# Side-chain swaps in a minibinder for a SnoaL-like protein

The starting design is a 65-residue minibinder with four helices and a C-terminal tail. It has no reliably predicted position on its target, a SnoaL-like domain-containing protein from Gammaproteobacteria. All structures and effects described here come from computer models, and none has been checked by experiment.

Target sequence: MNTSMLEIIDKQHIQELQNHYSYSIDSGRYDNLDAMFTPNATYNFITGFTDNIEALKQTIREALQPLKTSQHINGNQWAEIEGDFAKAGCYFTVHMHREGLVDGEHFEMGGRYDDELTRTSDGWRFSKRTITILWSDGNRKVRWQDQ

Starting binder sequence: MPKTVEEAAELEDPEEIAEALVERLRKLDEDIAERVERAREAAESEEDLLARLRRIARGYMPMPI

The predicted pose of the binder on its target:
């Protein structure tokens, strides 16, 4: 297999990781992330930070499990491969629905994932993900119950 | 300036916490500056202000998206 074909295959695998992450967390399949992240992967988001896969899975579960529905949609995905390392990214939107809120049951955000990845013996894995929020709309109590 | 709300809540200076909350959350909560100001106005001491600001920060505790 030539070098161009190997790069195409690598980019396709990384794109699948980006999409499968989103599908997995929206479907409540948080253990799927074990195959997507290195054990000490870092995840930076505006409200906090995790530096291991078990902390990441617990944080995502706590955020999304209470919702009736969440839907992440990715777009403009890209990847740049350098040997066993890659950088990648995409935009995302997420819609969140929580029943029973008088002031509105929907909250949505748009933002960007910026990713670093490493090739392991079992395939590509995220080693770092950073979230940038670009906009939000709706009732934030869907996402953060007020104190 | 702390990079996250979680790191901001660990600071010892209430005004540093307040600045970080407003800066980091302004795109997620249009009312954050008002909530911080109400905490300043209600606080009876520096210790009480610190507790109030940390309570606000805990309302956004880390949740990857």
């Amino acid at each position: 297999m030539n070098t161009s074909m190997l790069e195409i295959i690598d980019k396709q695998h990384i794109q699948e990781l980006q999409n499968h992450y989103s599908y997995s967390i929206d479907s409540g399949r948080y253990d799927n992330l074990d195959a997507m992240f290195t054990p000490n992967a870092t995840y930076n988001f505006i409200t906090g930070f995790t530096d291991n896969i078990e902390a990441l899975k617990q944080t995502i579960r706590e955020a999304l499990q209470p919702l009736k529905t969440s839907q992440h949609i990715n777009g403009n995905q890209w990847a740049e491969i350098e040997g066993d390392f890659a950088k990648a990214g995409c935009y995302f939107t997420v819609h969140m629905h929580r029943e029973g809120l008088v002031d509105g049951e929907h909250f949505e955000m748009g933002g960007r994932y910026d990713d670093e990845l490493t090739r392991t013996s079992d395939g590509w894995r995220f080693s770092k993900r950073t979230i940038t929020i670009l906009w939000s709309d709706g009732n934030r109590k869907v996402r953060w119950q007020d104190q | 300036m702390p990079k996250t709300v979680e790191e901001a809540a660990e600071l010892e200076d209430p005004e540093e916490i307040a600045e970080a909350l407003v800066e980091r959350l302004r795109k997620l909560d249009e009312d954050i500056a008002e909530r911080v100001e109400r905490a300043r106005e209600a606080a009876e001491s520096e210790e009480d202000l610190l507790a109030r600001l940390r309570r606000i920060a805990r309302g956004y505790m880390p949740m990857p998206i």

Each variant is built on and compared with the template, meaning the best design so far. Swaps are always in the binder.

## V5I/K27G/R35K/R55Y

These swaps place one change in each helix, at residues with no dependable target contacts. The combination is predicted to be damaging, and its placement stays uncertain. Glycine could weaken helix 2, but its effect cannot be separated from the others.

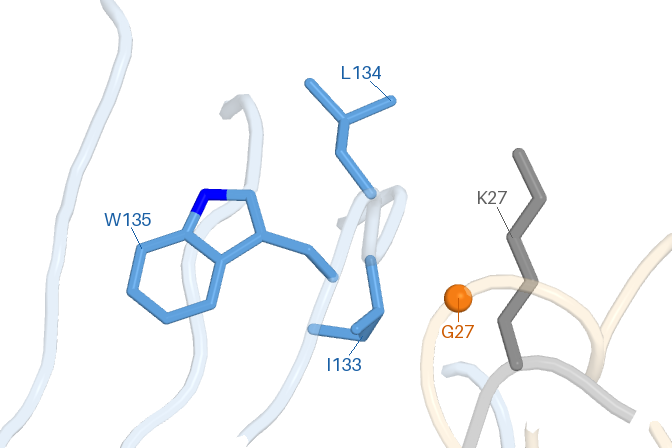
K27G near target Ile133, Leu134 and Trp135, with the old side chain gray, the new one orange and target residues blue. Dashes in these pictures mark polar contacts in a single prediction; the text follows the consensus of the predictions, so the two can differ.

## K3R/E6D/K27Y/L28N

Conservative swaps near the N-terminus join two in helix 2, where Lys27 becomes aromatic and Leu28 polar. None of the old residues has a known partner. Predicted affinity is lower, and no settled interface emerges to explain why.

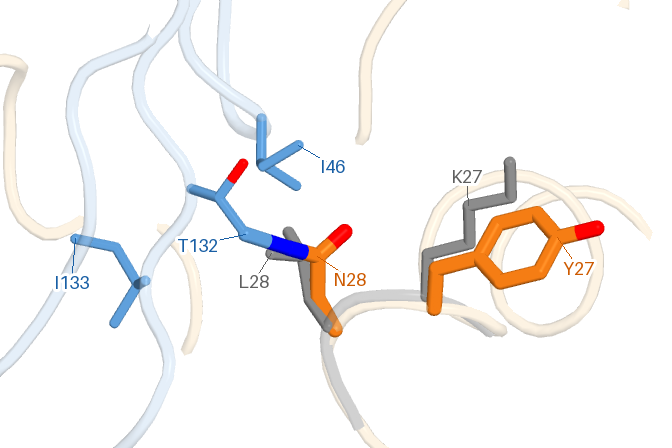
L28N and K27Y near target Ile46, Thr132 and Ile133, with the old binder superimposed on the new pose.

## R24L/L28K/Y60R/P64V

Helix 2 trades a charge at position 24 for one at 28, while the tail loses the rings of Tyr60 and Pro64. Their original contacts are likewise unknown. The set is predicted to be damaging, and the binder still lacks a defined site.

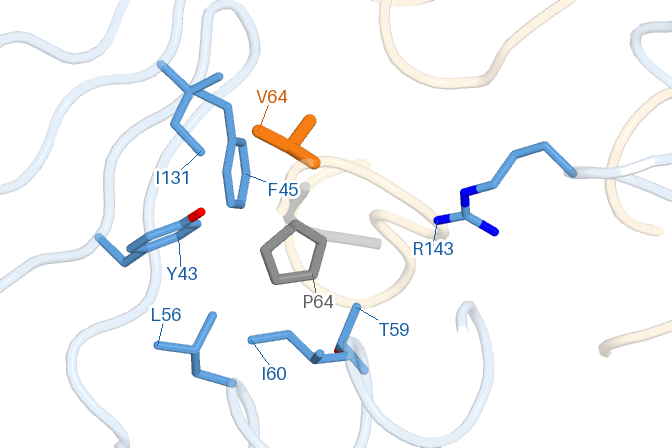
P64V among target residues including Tyr43, Phe45, Leu56 and Ile60.

## K27P

Lys27, with no assignable partner, gives way to proline, which restricts the backbone and lacks an amide hydrogen. The swap is predicted to be tolerated. With the pose unresolved, this says little about how proline would behave in an interface.

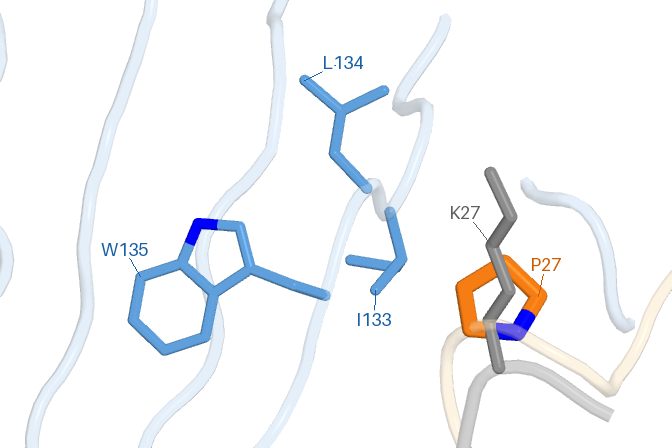
K27P beside target Ile133, Leu134 and Trp135.

## E6D

This swap shortens Glu6 in helix 1, also without known contacts, while preserving its charge. Predicted affinity is about the same, and the binder's position remains in doubt.

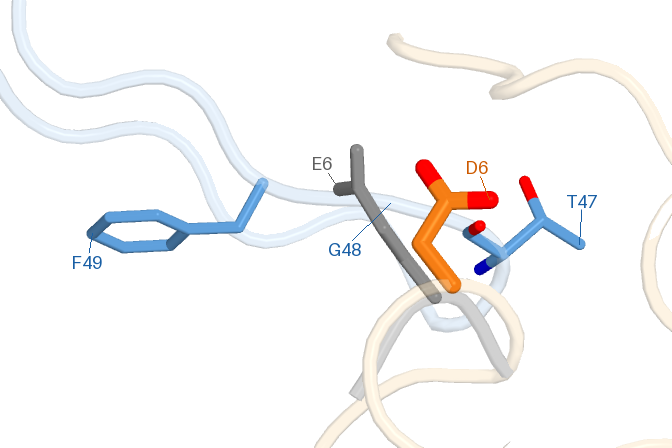
E6D beside target Thr47, Gly48 and Phe49.

## V5S/L28Y/R35Q/P62Y

Tyrosines replace Leu28 and Pro62, while Val5 and Arg35 become neutral polar residues. None has an established contact to lose. Together the swaps are predicted to be damaging, and the added aromatic surface yields no convincing pose.

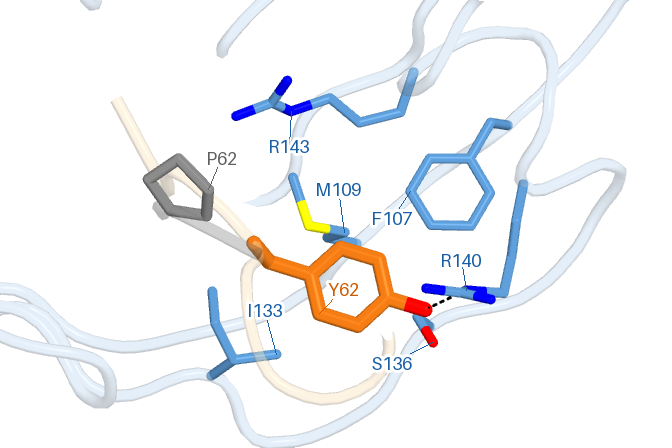
P62Y near target Phe107, Met109, Ile133 and Arg143, with the old binder superimposed on the new pose.

## K3F/V5N/M61T/P64I

Two N-terminal swaps accompany β-branched replacements for Met61 and Pro64 in the tail, again at positions with no reliable partners. The variant has lower predicted affinity. It too lacks a dependable pose, so the cause is open.

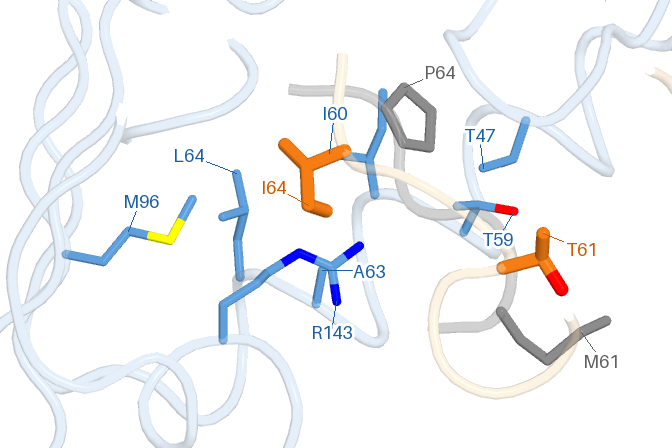
P64I and M61T near target residues including Thr47, Ile60, Met96 and Arg143.

## R35H

Arg35 in helix 3, whose contacts are undefined, becomes a shorter and mostly neutral histidine. This swap alone is predicted to be damaging. Arginine's reach or charge may matter, although no trustworthy interface is available to show it.

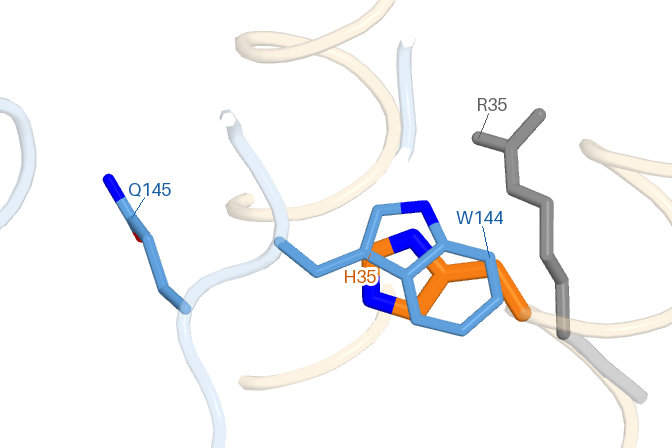
R35H near target Trp144 and Gln145, with the old binder superimposed on the new pose.

## L25M

Leu25 in helix 2 has no identified partner, and methionine offers similar bulk with more flexibility. The exchange is predicted to be tolerated. The pose is still unsettled, and the starting design remains the template.

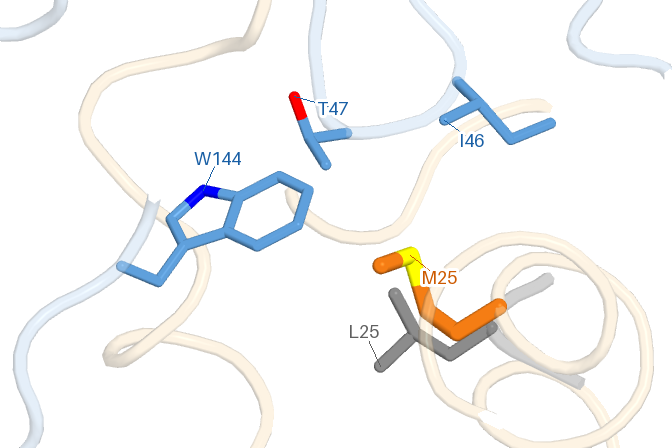
L25M near target Ile46, Thr47 and Trp144.

## M61R

Met61, a tail residue with no dependable contacts, becomes a positively charged arginine. Predicted affinity is far higher, and this variant becomes the template.

The binder now takes a defined position. Arg61 hydrogen-bonds to the backbone of target Arg143, and its own backbone bonds to target Trp144. The two arginines lie close despite their like charges, so the gain is unlikely to come from attraction between them. More plausibly, a long polar side chain suits this spot better than methionine and helps set the tail in place.

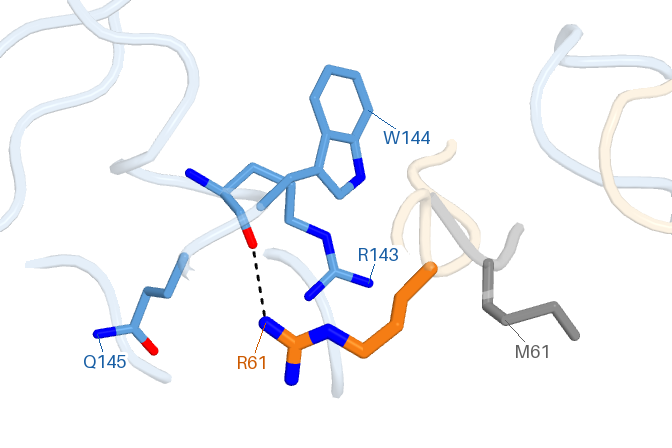
M61R beside target Arg143, Trp144 and Gln145.

## I65L

The terminal Ile65 becomes its isomer, leucine. In the template it rests against target Phe92, Met109, Ile131 and Ile133, while its backbone hydrogen-bonds to target Tyr21, Tyr43 and Tyr113. The swap is predicted to be tolerated, and the template keeps isoleucine.

Leu65 retains the tyrosine bonds and the packing, except against Ile133. Binder Met63 gains contact with target Phe107 and binder Arg35 bonds to the backbone of target Gln147, while binder Pro64 leaves target Leu56. The pocket apparently accepts either shape, perhaps because the backbone anchoring is unchanged.

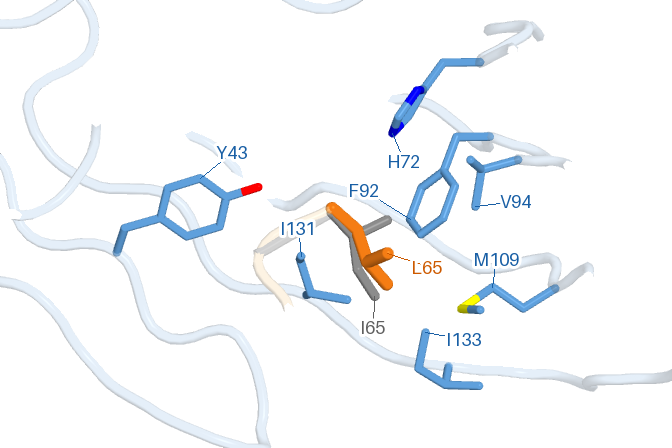
I65L among target residues including Tyr43, Phe92, Met109, Ile131 and Ile133.

## K3E/R24L/K27P/L28F

In the template, Lys3 only grazes target Asn44 and Ile46, and Arg24 also brushes Ile46. Lys27 lies against target Ile133, with its backbone bonded to target Ser136. Leu28 contacts target Met109, Ile133 and Trp144. The combined swaps are predicted to be advantageous, and all pass into the template.

Glu3 remains peripheral and Pro27 keeps lysine's contacts, while Leu24 now packs against Ile46. Phe28 retains leucine's partners, reaches target Ile46 and Thr47, and adds a backbone bond to Ser136. Binder Ile65 shifts its packing from Ile133 to target Tyr113.

Fuller nonpolar packing probably explains the gain, though no single swap can be credited. It comes despite the loss of hydrogen bonds from binder Glu6 to the Thr47 backbone and from binder Arg61 to the target Arg143 backbone.

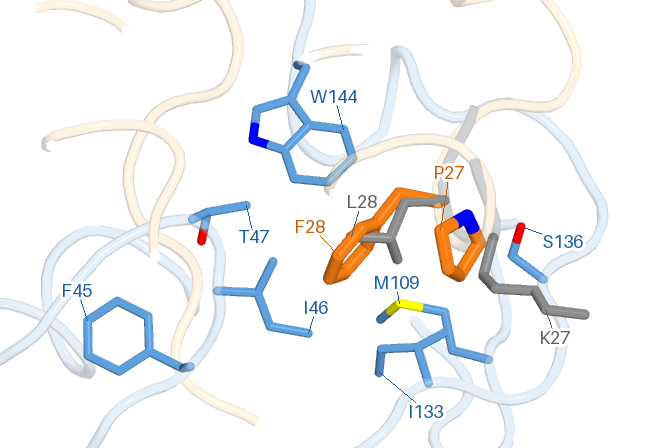
L28F and K27P with target residues including Ile46, Thr47, Met109, Ile133 and Trp144.

## E12D/V22E/F28L/A33V

Phe28, which bridges target Ile46, Thr47, Met109, Ile133 and Trp144, returns to leucine. Glu12, Val22 and Ala33 have no persistent target contacts. Predicted affinity is lower for this variant.

Leu28 keeps only Ile133 and Trp144 and loses the backbone bond to target Ser136. Binder Glu6 gains a bond to the backbone of target Phe49, and binder Ile65 moves from target Tyr113 back to Ile133. The smaller side chain at 28 probably underfills its site, although the other swaps could also disturb the binder's fold.

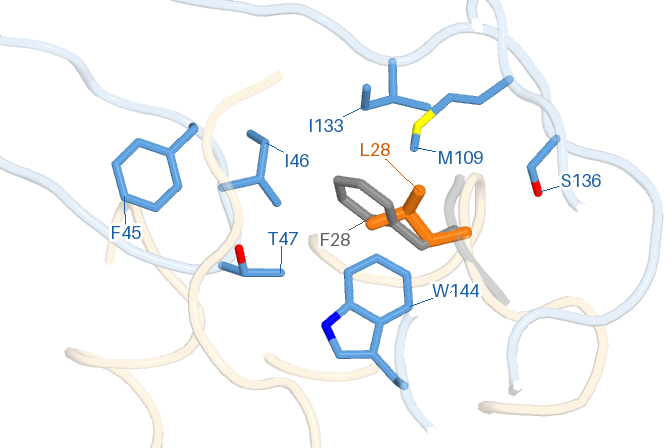
F28L with target residues including Ile46, Thr47, Met109, Ile133 and Trp144.

## V5K/L25I/R35K/M63L

Val5 pairs its backbone with that of target Ile46 and rests on target Thr47, which Leu25 just brushes. Arg35 packs against and hydrogen-bonds to target Gln147, close to the like charge of target Arg140. Met63 sits among target Met96, Met109, Arg143 and Trp144, its backbone bonded to Thr47. Changing these residues together is predicted to be damaging.

Lys5, Ile25 and Leu63 preserve the old contacts, while Lys35 exchanges packing on Gln147 for an added bond to its backbone. Binder Thr4 and Glu6 leave target Gly48, and binder Ile56 loses its backbone bond to Gln147. These losses may outweigh new hydrogen bonds from binder Tyr60 to Gln147 and binder Arg61 to Arg143, but the contacts single out no swap.

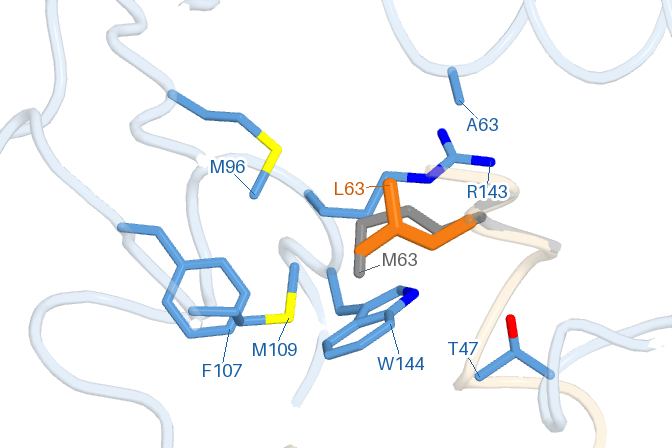
M63L with target residues including Thr47, Met96, Met109, Arg143 and Trp144.

## P27T

Pro27 rests on target Ile133, with a backbone bond to target Ser136. Threonine frees the backbone amide and adds a hydroxyl group. Predicted affinity is lower with this single swap.

Thr27 keeps those contacts, touches target Leu134 and adds hydrogen bonds to the backbones of Ile133 and Ser136. However, neighboring binder Phe28 loses contact with target Thr47. Proline may hold this end of helix 2 in a shape that seats the phenylalanine well, which could be worth more than extra hydrogen bonds.

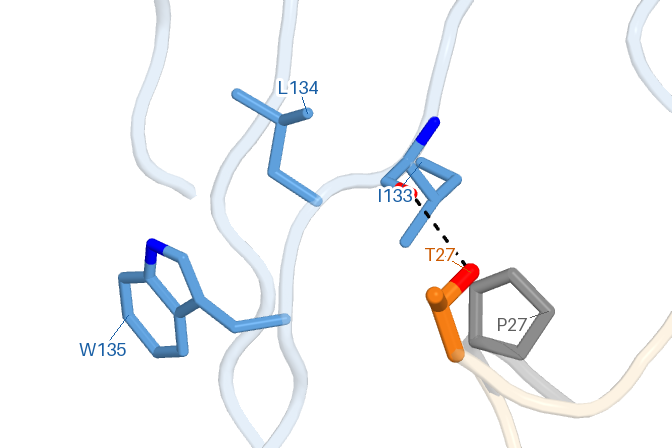
P27T beside target Ile133, Leu134 and Trp135.

## E6D/R35K/I56M/P64I

Glu6 lies against target Gly48, while Arg35 and the backbone of Ile56 both hydrogen-bond to target Gln147. Pro64 nestles among target Tyr43, Phe45, Leu56, Thr59 and Ile60. This set of swaps is predicted to be severely damaging.

The binder no longer has a reliable pose. P64I is a plausible cause, since it replaces a compact, rigid ring in a closely packed site. It is never tried alone, however, and the tolerance of E6D was seen only in a design without a defined interface.

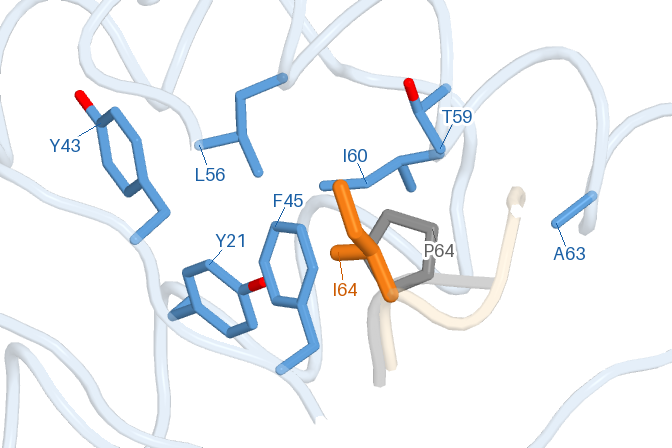
P64I among target residues including Tyr43, Phe45, Leu56, Thr59 and Ile60.

## P27L/A33V/R35A/S45D

Pro27 contacts target Ile133 and Ser136, and Arg35 holds target Gln147. Ala33 and Ser45 have no lasting partners on the target. The variant's predicted affinity is far lower.

Leu27 keeps proline's contacts and reaches target Leu134, but binder Phe28 loses target Thr47, as it does with threonine at 27. Ala35 makes no steady contact, and binder Ile56 and Tyr60 also let go of Gln147. Disturbing both regions could explain the size of the loss, although the share of each swap is unknown.

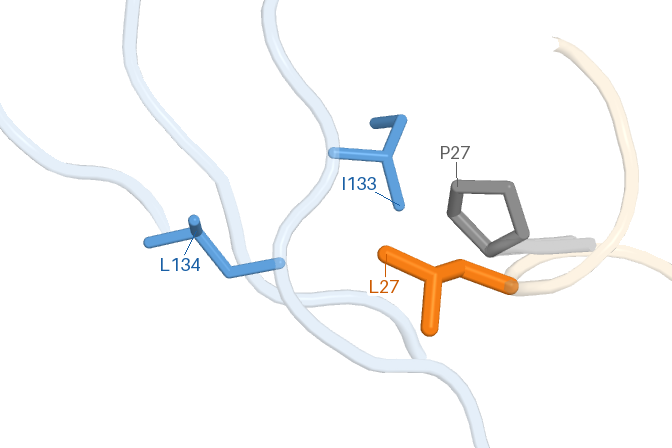
P27L beside target Ile133 and Leu134.

## K3E/R24L/K27P/L28F/M61R

The best design overall carries these five swaps. It has a confidently modeled interface and far higher predicted affinity than the starting design.

Final binder sequence: MPETVEEAAELEDPEEIAEALVELLRPFDEDIAERVERAREAAESEEDLLARLRRIARGYRPMPI

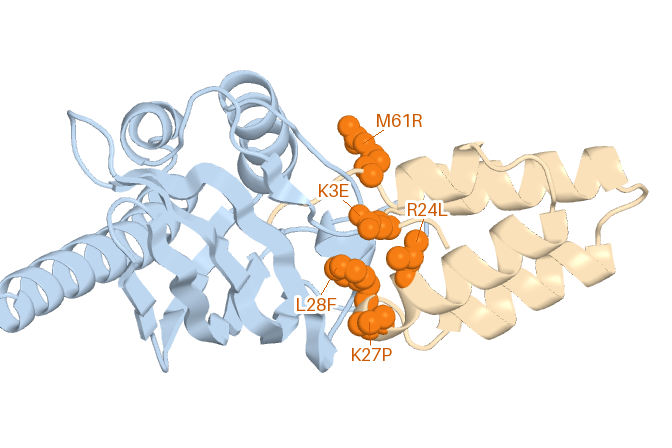
The final complex, with the target pale blue, the binder pale orange and side chains that differ from the start as orange spheres.

## What the target asks of a binder

The predictions favor a largely nonpolar tail anchored by backbone hydrogen bonds. Binder position 65 suits isoleucine or leucine, packed against target Phe92, Met109 and Ile131, with its backbone bonded to target Tyr21, Tyr43 and Tyr113. Binder Pro64 fits against target Tyr43, Phe45, Leu56 and Ile60, and binder Met63 against target Met96, Met109 and Trp144. Arginine at binder position 61, beside target Arg143 and Trp144, gives the clearest predicted gain from a single swap.

In binder helix 2, the models favor proline at 27 against target Ile133, an aromatic ring at 28 spanning target Ile46 to Trp144, and leucine at 24 on Ile46. The evidence for the last two comes only from combined swaps.

Polar contacts complete the modeled interface. Binder Val5 pairs its backbone with target Ile46, binder Asp29 and Asp31 form salt bridges with target Arg140, and the long side chain of binder Arg35 reaches target Gln147.

The predictions argue against shortening Arg35 or replacing Pro27 with threonine or leucine and, less directly, against shrinking Phe28 or replacing Pro64. They also caution against adding hydrogen bonds at the expense of existing packing.